Target, cytochrome c oxidase assembly factor 6 homolog: MAAPSMKERQDCWGARDAYWKCLDEHTEDASQCKKLRSSFESSCPQQWIKYFDKRRDYLKFKEKFEAGQFEPSQTTAKS

Starting design, a 68-residue minibinder: SLMEEAIEILEILEDLFEELEAGDLSESERREVKRMIRRYMRMLFEVEMMMYESGEGPNEDIAELANQ

Co-folded model of the target and the binder:
């Protein structure tokens, strides 16, 4: 299938944003966002959905990584 | 494709973050994993910029900026 039109892209981005906002509000609990998930899946190309899901997970890890929260204390390691 | 490359990079990053989080790495292994994370983060940015510049990629909001 060809790339989505601008209207289709805008619909997809809107659905993504609504779903991501719901995840933000429910502490990443997707089970409380099923209706919005379905809209997201209906509005976006399948490959974009896979990309957006992976990128959201990445952004959460990146935020933690840049805040230093992946760094266990050096003093707990024996050496 | 650029999208497939971006997804692969994201999958590699996910694995690397999980290795860091597991906490069983020596000090030198932890430094190496962090170095790889930073390398793949740069690669991801470059691929995402190429997708954005194509005008047909999935990203809406990366465009800010480059001009300073």
């Amino acid at each position: 299938m060809a790339a989505p039109s601008m209207k289709e892209r805008q619909d997809c981005w809107g659905a993504r944003d609504a779903y991501w906002k719901c995840l933000d509000e429910h502490t990443e609990d997707a089970s409380q966002c099923k209706k919005l998930r379905s809209s997201f899946e209906s509005s976006c190309p399948q490959q974009w959905i896979k990309y957006f899901d992976k990128r959201r997970d990445y952004l959460k890890f990146k935020e933690k990584f840049e805040a230093g929260q992946f760094e266990p204390s050096q003093t707990t390691a024996k050496s | 494709s650029l999208m497939e490359e971006a997804i692969e990079i994201l999958e590699i990053l996910e694995d690397l973050f999980e290795e860091l989080e597991a906490g069983d790495l020596s000090e030198s292994e932890r430094r190496e994993v962090k170095r790889m994370i930073r390398r793949y983060m740069r690669m991801l940015f470059e691929v995402e910029m190429m997708m954005y510049e194509s005008g047909e990629g999935p990203n809406e909001d990366i465009a800010e900026l480059a001009n300073q």

The site centers on a helical stretch of the target, where the aromatic residues W48, Y51, F52, Y58, F61 and F65 lie among charged ones such as K54, R55 and D57. The target's F70 extends one end, and its W13, R16 and D17 the other. The binder lays helices 1 and 2 along this stretch, while a loop and helix 3 reach toward target W13. The structures are modeled, so read every binding outcome as a prediction rather than a measurement. All swaps are in the binder.

Problem: What happens with E to R at position 21, I to T at position 37 and P to A at position 58?

Solution: Predicted binding is essentially unchanged, so we keep the starting design. Position 21 in helix 1 trades a salt bridge to target K64 for contact with target F61. Binder T37 still meets target F65, and loop residue A58 preserves proline's contacts. The swaps may be individually mild, or they may offset one another.

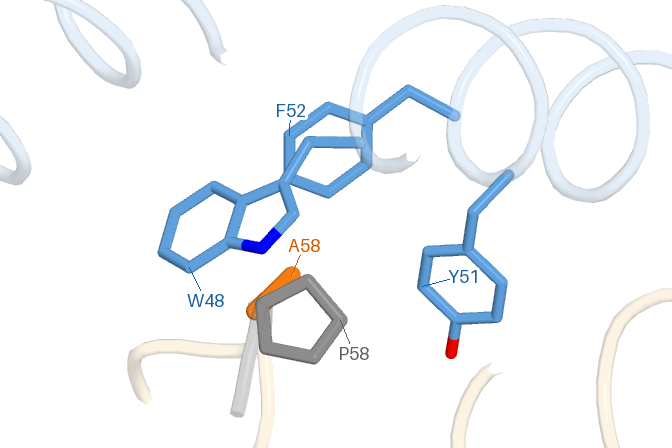
P to A at position 58 beside target W48, Y51 and F52, with the old side chain gray, the new one orange and the target's residues blue. Here and below, any dashes link polar atoms that lie close in one sampled model; the discussion ignores those that don't recur across predictions.

Problem: What about E to F at position 14, F to L at position 17 and G to K at position 57?

Solution: Predicted binding is weaker. In helix 1, F17 spans target Y58, F61, F65 and F70, whereas leucine reaches only F61 and F70. Binder F14 adds packing but forfeits a salt bridge to target K54. The loop's K57 hydrogen-bonds to target Y51, yet brings positive charge near target R55. Any of these could contribute.

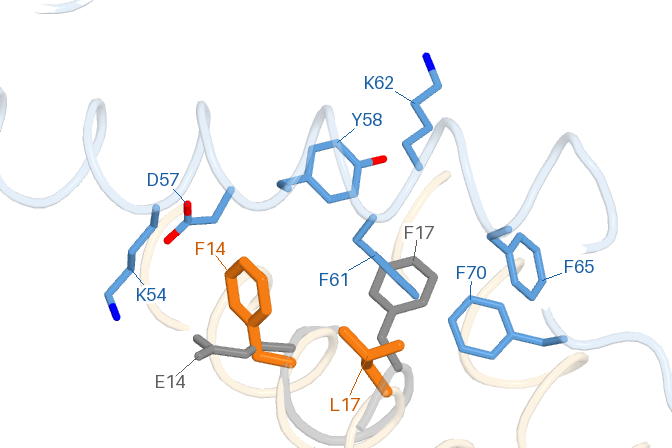
F to L at position 17 and E to F at position 14, with target K54, Y58, F61 and F65.

Problem: How does a mutant fare with S to D at position 1, A to Y at position 6, F to W at position 17 and E to N at position 27?

Solution: It is predicted to bind more weakly. Tryptophan keeps target Y58 and F61 but misses F65 and F70, suggesting that ring shape matters more than size. Binder Y6 still touches target Y51, while nearby L10 loses target Y51 and R55, perhaps through crowding. Positions 1 and 27 make little or no contact.

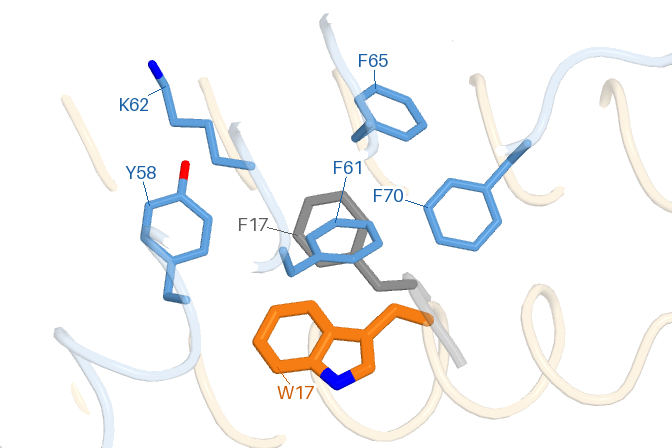
F to W at position 17, with target Y58, F61, F65 and F70.

Problem: What follows from M to F at position 3, M to I at position 41 and E to L at position 48?

Solution: Predicted binding is reduced. In helix 2, E48 hydrogen-bonds to target Y51 and pairs with target R55, and leucine can do neither. The shorter, branched I41 keeps target Y58 but no longer reaches K62 or F65. Since binder F3 retains methionine's partners, the helix 2 swaps are the likelier causes.

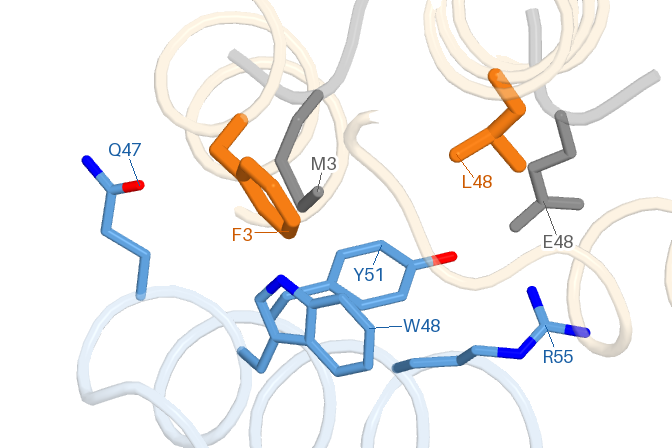
M to F at position 3 and E to L at position 48, with target W48, Y51 and R55.

Problem: What do you expect from A to V at position 6, E to K at position 11, L to F at position 13 and R to K at position 30?

Solution: Predicted binding stays about the same. Along helix 1, positions 6, 11 and 13 still meet target Y51, K54 and Y58, respectively, while position 30 remains peripheral. Binder F17 loses target Y58 and binder I7 gains target K54, with no clear net effect.

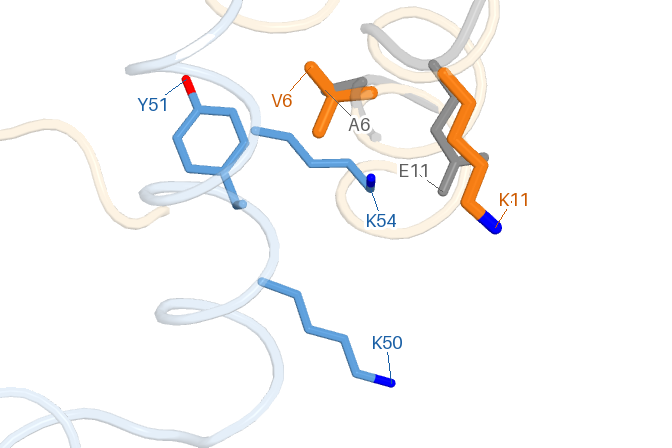
E to K at position 11 and A to V at position 6, with target K50, Y51 and K54.

Problem: What comes of E to M at position 56, N to W at position 59 and E to P at position 60?

Solution: Predicted binding is roughly unchanged. In helix 3, W59 keeps the hydrogen bond to target Y51 and adds packing against target F52 and R55. Binder P60 gives up both an attraction to target R16 and a repulsion from target D17, which may cancel. Loop residue M56 rests on target A3, as glutamate does.

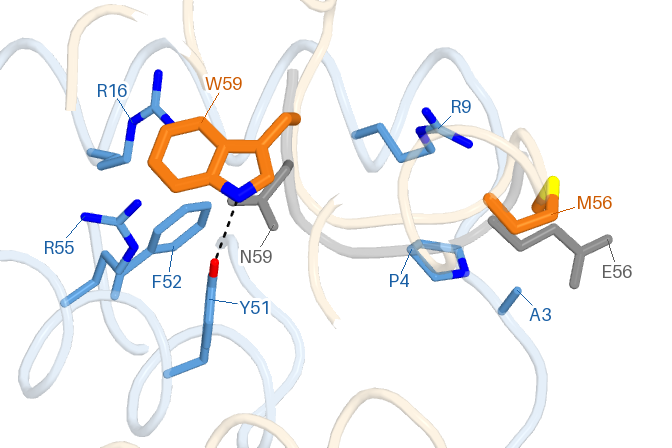
N to W at position 59 and E to M at position 56, with target A3, Y51, F52 and R55.

Problem: How about E to I at position 21, K to E at position 34 and I to L at position 37?

Solution: Predicted binding holds about level. Salt bridges to target K64 and E71 disappear, but binder I21 lies against target F61 and F70, and positions 34 and 37 stay on target F65. These bridges seem dispensable here, as exposed ion pairs often are.

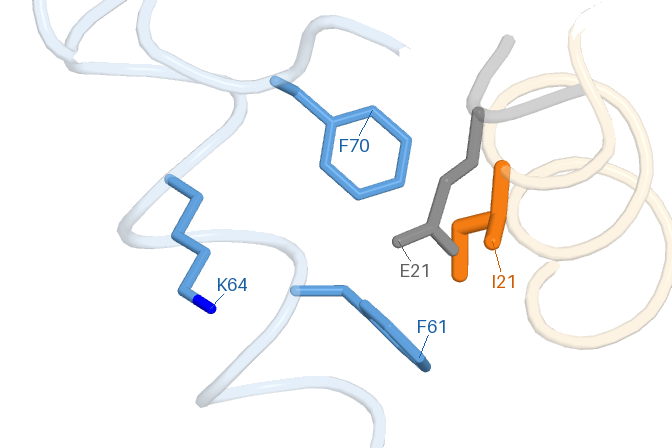
E to I at position 21, with target F61, K64 and F70.

Problem: What is the effect of L to E at position 10, F to K at position 17, L to I at position 44 and E to P at position 60?

Solution: The mutant is predicted to bind more weakly. Binder E10 loses target Y51 and R55, and binder K17 loses target Y58 and F65. Burying charges on this aromatic surface is probably costly because they must shed water. Binder I44 keeps target Y58, while P60 only grazes target W13 and R16.

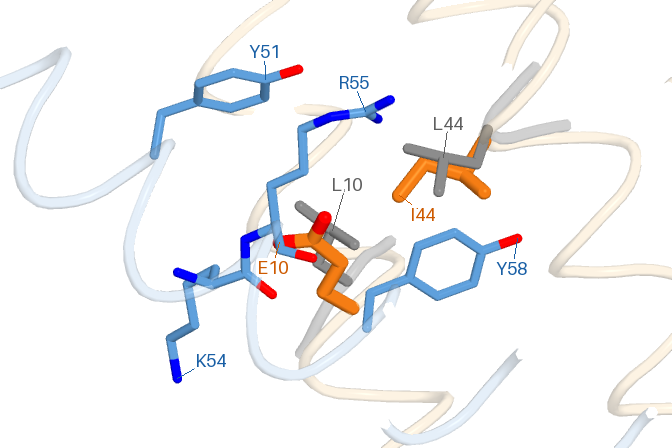
L to E at position 10 and L to I at position 44, with target Y51, K54, R55 and Y58.

Problem: What happens with E to M at position 56, G to I at position 57, E to Y at position 60 and L to E at position 65?

Solution: Predicted binding is improved, and all four swaps carry forward as the best design so far. The binder's loop resettles: M56 leaves target A3 for target W48 and takes over P58's backbone hydrogen bond to target W13. Binder I57 covers target Y51 and F52, supplying a hydrophobic side chain where glycine has none.

In helix 3, Y60 replaces a repulsion from target D17 with a hydrogen bond, and neighboring D61 takes up the salt bridge to target R16. Position 65, previously without a steady partner, pairs with target R55. Since M56 stays on target A3 in the earlier mutant, its move probably depends on the accompanying swaps.

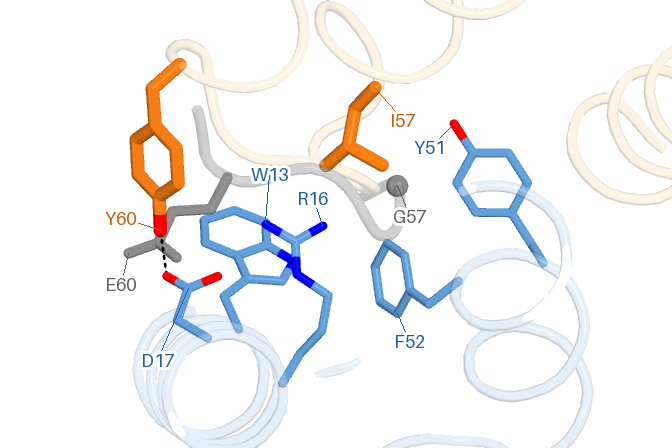
E to Y at position 60 and G to I at position 57, with target W13, D17, Y51 and F52 and the old binder laid onto the new pose.

Problem: What do L to M at position 10, E to D at position 21, R to Y at position 38 and D to S at position 61 do?

Solution: Predicted binding is weaker. Positions 10, 21 and 38 keep their partners. Binder S61 retains a backbone hydrogen bond to target R55 but, being neutral, loses the salt bridge to target R16. That is the most visible suspect, though subtler packing changes may contribute.

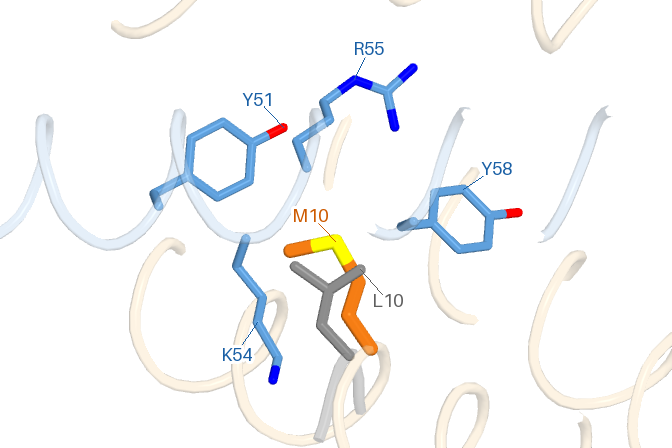
L to M at position 10, with target Y51, K54, R55 and Y58.

Problem: Where do F to L at position 17, K to T at position 34, R to S at position 38 and Y to Q at position 60 lead?

Solution: They reduce predicted binding. Binder L17 again misses target Y58, and the short S38 scarcely reaches target F65, although T34 still meets it. Binder Q60 keeps the hydrogen bond to target D17 without tyrosine's packing. The smaller side chains probably leave a looser interface.

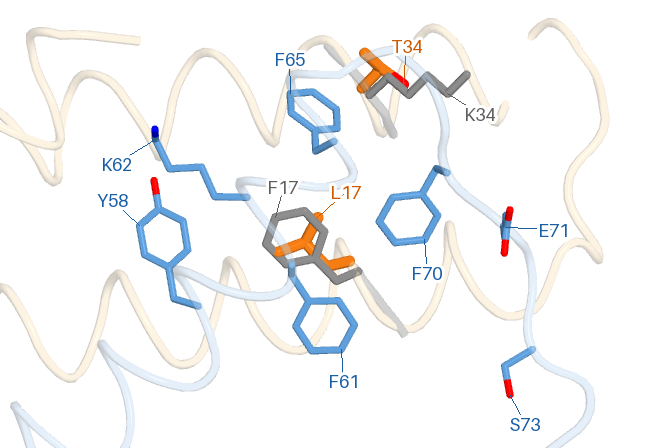
F to L at position 17 and K to T at position 34, with target Y58, F61, F65 and F70.

Problem: What would you guess for E to K at position 14, F to L at position 17, R to L at position 30 and Y to M at position 60?

Solution: This mutant is predicted to bind more weakly. Positions 14 and 30 lose their salt bridges to target K54 and E71, respectively, and binder M60 loses the hydrogen bond to target D17. Binder L17 misses target Y58 and F70. With losses so widespread, we cannot blame one swap.

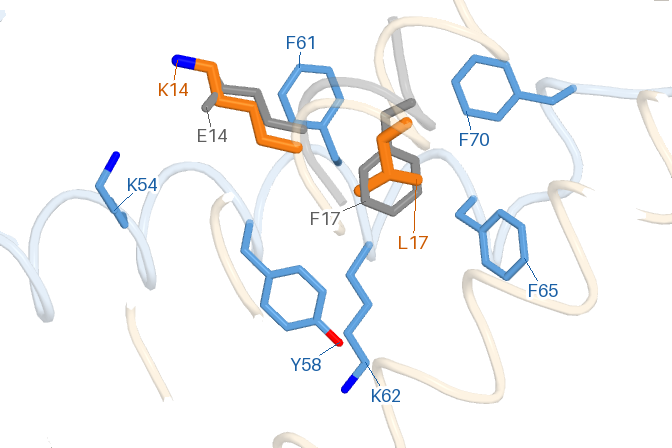
F to L at position 17 and E to K at position 14, with target K54, Y58, F61 and F70.

Problem: What results from E to V at position 14, R to Q at position 38, L to M at position 44 and M to K at position 56?

Solution: Predicted binding is reduced. Binder K56 only brushes target W13 and W48, while I57 loses target F52 and Y60 loses target D17, suggesting that methionine helps seat this region. Binder M44 loosens from target Y58, and Q38 keeps target F65. Binder V14 trades the bridge to target K54 for contact with target D57 and Y58, an exchange we cannot judge separately.

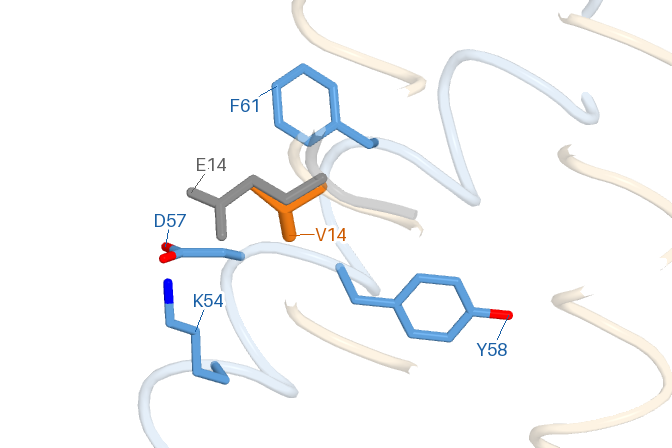
E to V at position 14, with target K54, D57, Y58 and F61.

Problem: How does the design respond to L to M at position 13, L to E at position 20, R to D at position 30 and E to F at position 48?

Solution: Predicted binding is far weaker. The mutant cannot be placed reliably on the target, so only the old contacts offer clues. Binder L20 lies on target F65 and F70, a poor setting for a charge. Binder D30 cannot preserve the bridge to target E71, nor can F48 preserve the polar bonds to target Y51 and R55.

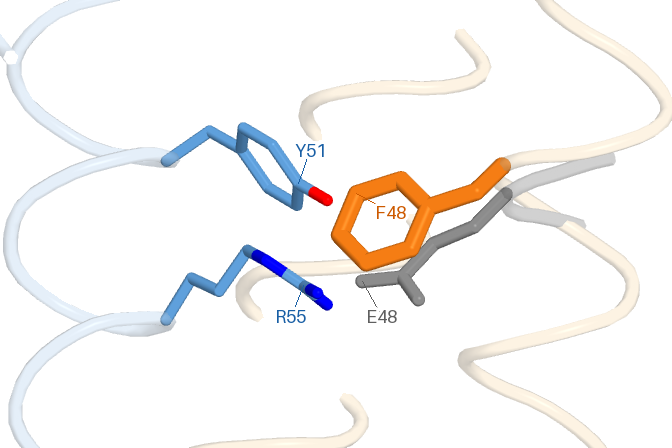
E to F at position 48, with target Y51 and R55 and the mutant laid onto the earlier design's pose.

Problem: What about E to L at position 14, E to R at position 18 and S to R at position 28?

Solution: The mutant is predicted to bind more tightly, and all three swaps join the best design so far. Leucine removes a negative charge near target D57 and nestles against target D57, Y58 and F61. Target K54 loses its bridge to position 14 but finds another with binder E11. Binder R18 newly leans on target F61, while R28 has no steady contact. Added packing and relieved repulsion plausibly explain the gain.

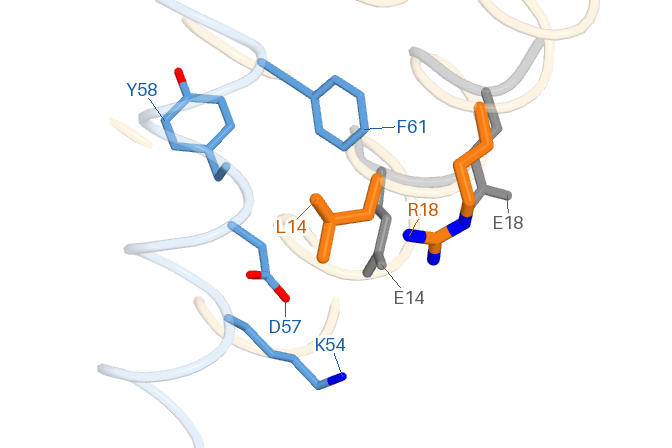
E to L at position 14 and E to R at position 18, with target K54, D57, Y58 and F61.

Problem: What follows from E to Y at position 4, E to D at position 21 and K to D at position 34?

Solution: Predicted binding is about unchanged, and the swaps are not kept. Binder Y4 loses a hydrogen bond to target Q47, while D21 firms up contact with target F70 and pairs with target K64, perhaps compensating. Position 34 still touches target F65 despite its reversed charge.

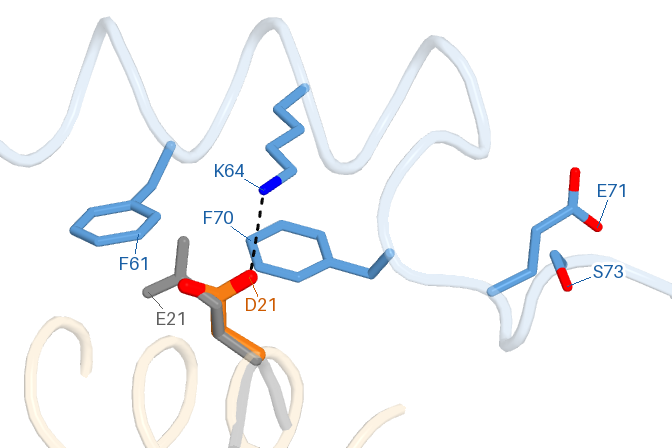
E to D at position 21, with target F61, K64 and F70.

Problem: What do you expect from L to A at position 14, L to F at position 20, K to G at position 34 and L to F at position 44?

Solution: Predicted binding is greatly reduced. Alanine abandons target D57, Y58 and F61, and both F20 and F17 of the binder lose target F70. Binder G34 hardly meets target F65 and may destabilize helix 2. Although binder F44 gains target Y51, the binder's E48 and I57 stop packing there, possibly crowded out.

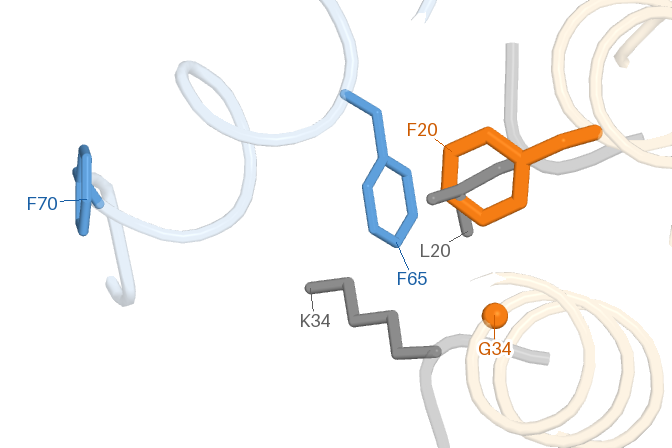
L to F at position 20 and K to G at position 34, with target F65 and F70.

Problem: What comes of A to Y at position 6, L to S at position 13 and L to F at position 20?

Solution: Predicted binding is much weaker. Binder Y6 gains a hydrogen bond to target R55, but L10 and E48 lose their packing on target Y51, and M56 loses its hydrogen bond to target W13. Binder F20 misses target F65, and S13 offers target Y58 a smaller, polar partner. Extra bulk at positions 6 and 20 may disturb the surrounding fit.

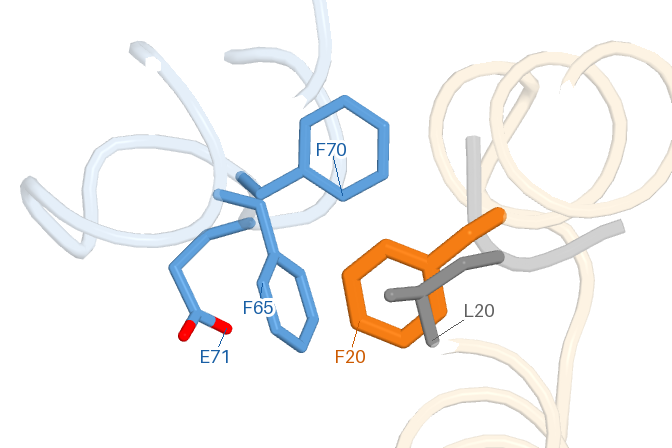
L to F at position 20, with target F65, F70 and E71.

The best design overall is: SLMEEAIEILEILLDLFRELEAGDLSERERREVKRMIRRYMRMLFEVEMMMYESGMIPNYDIAEEANQ

It carries L14, R18, R28, M56, I57, Y60 and E65. Its predicted binding is far stronger than the starting design's, and its interface is modeled with confidence.

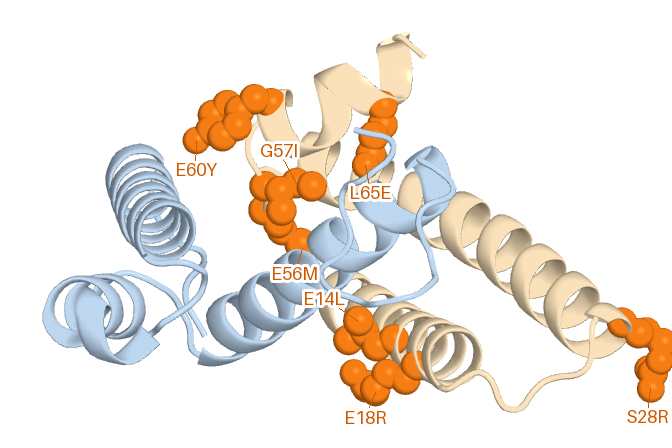
The final complex, with the target pale blue, the binder pale orange and the side chains that differ from the start as orange spheres.

What, then, does this target want? Because swaps come in groups, each preference is an inference. The predictions favor a closely fitted hydrophobic face: binder M3, I7 and L10 around target Y51, then L13, L14, F17 and L20 along target Y58, F61, F65 and F70, supported by the binder's M41 and L44. In the binder's loop, they favor hydrophobic M56 and I57 together against target W48, Y51 and F52.

Around that face, they favor matched polar partners: acidic residues at positions 48 and 65 for target R55, at 61 for target R16 and at 11 for target K54, with tyrosine at 60 for target D17 and arginine at 18 against target F61. Binder positions 21, 34 and 37 tolerate some variety. The predictions disfavor mutants that replace F17, put charges at 10 or 20, add bulky rings at 6 or 20, shrink L14 to alanine, or strip the acidic groups from 48 and 61.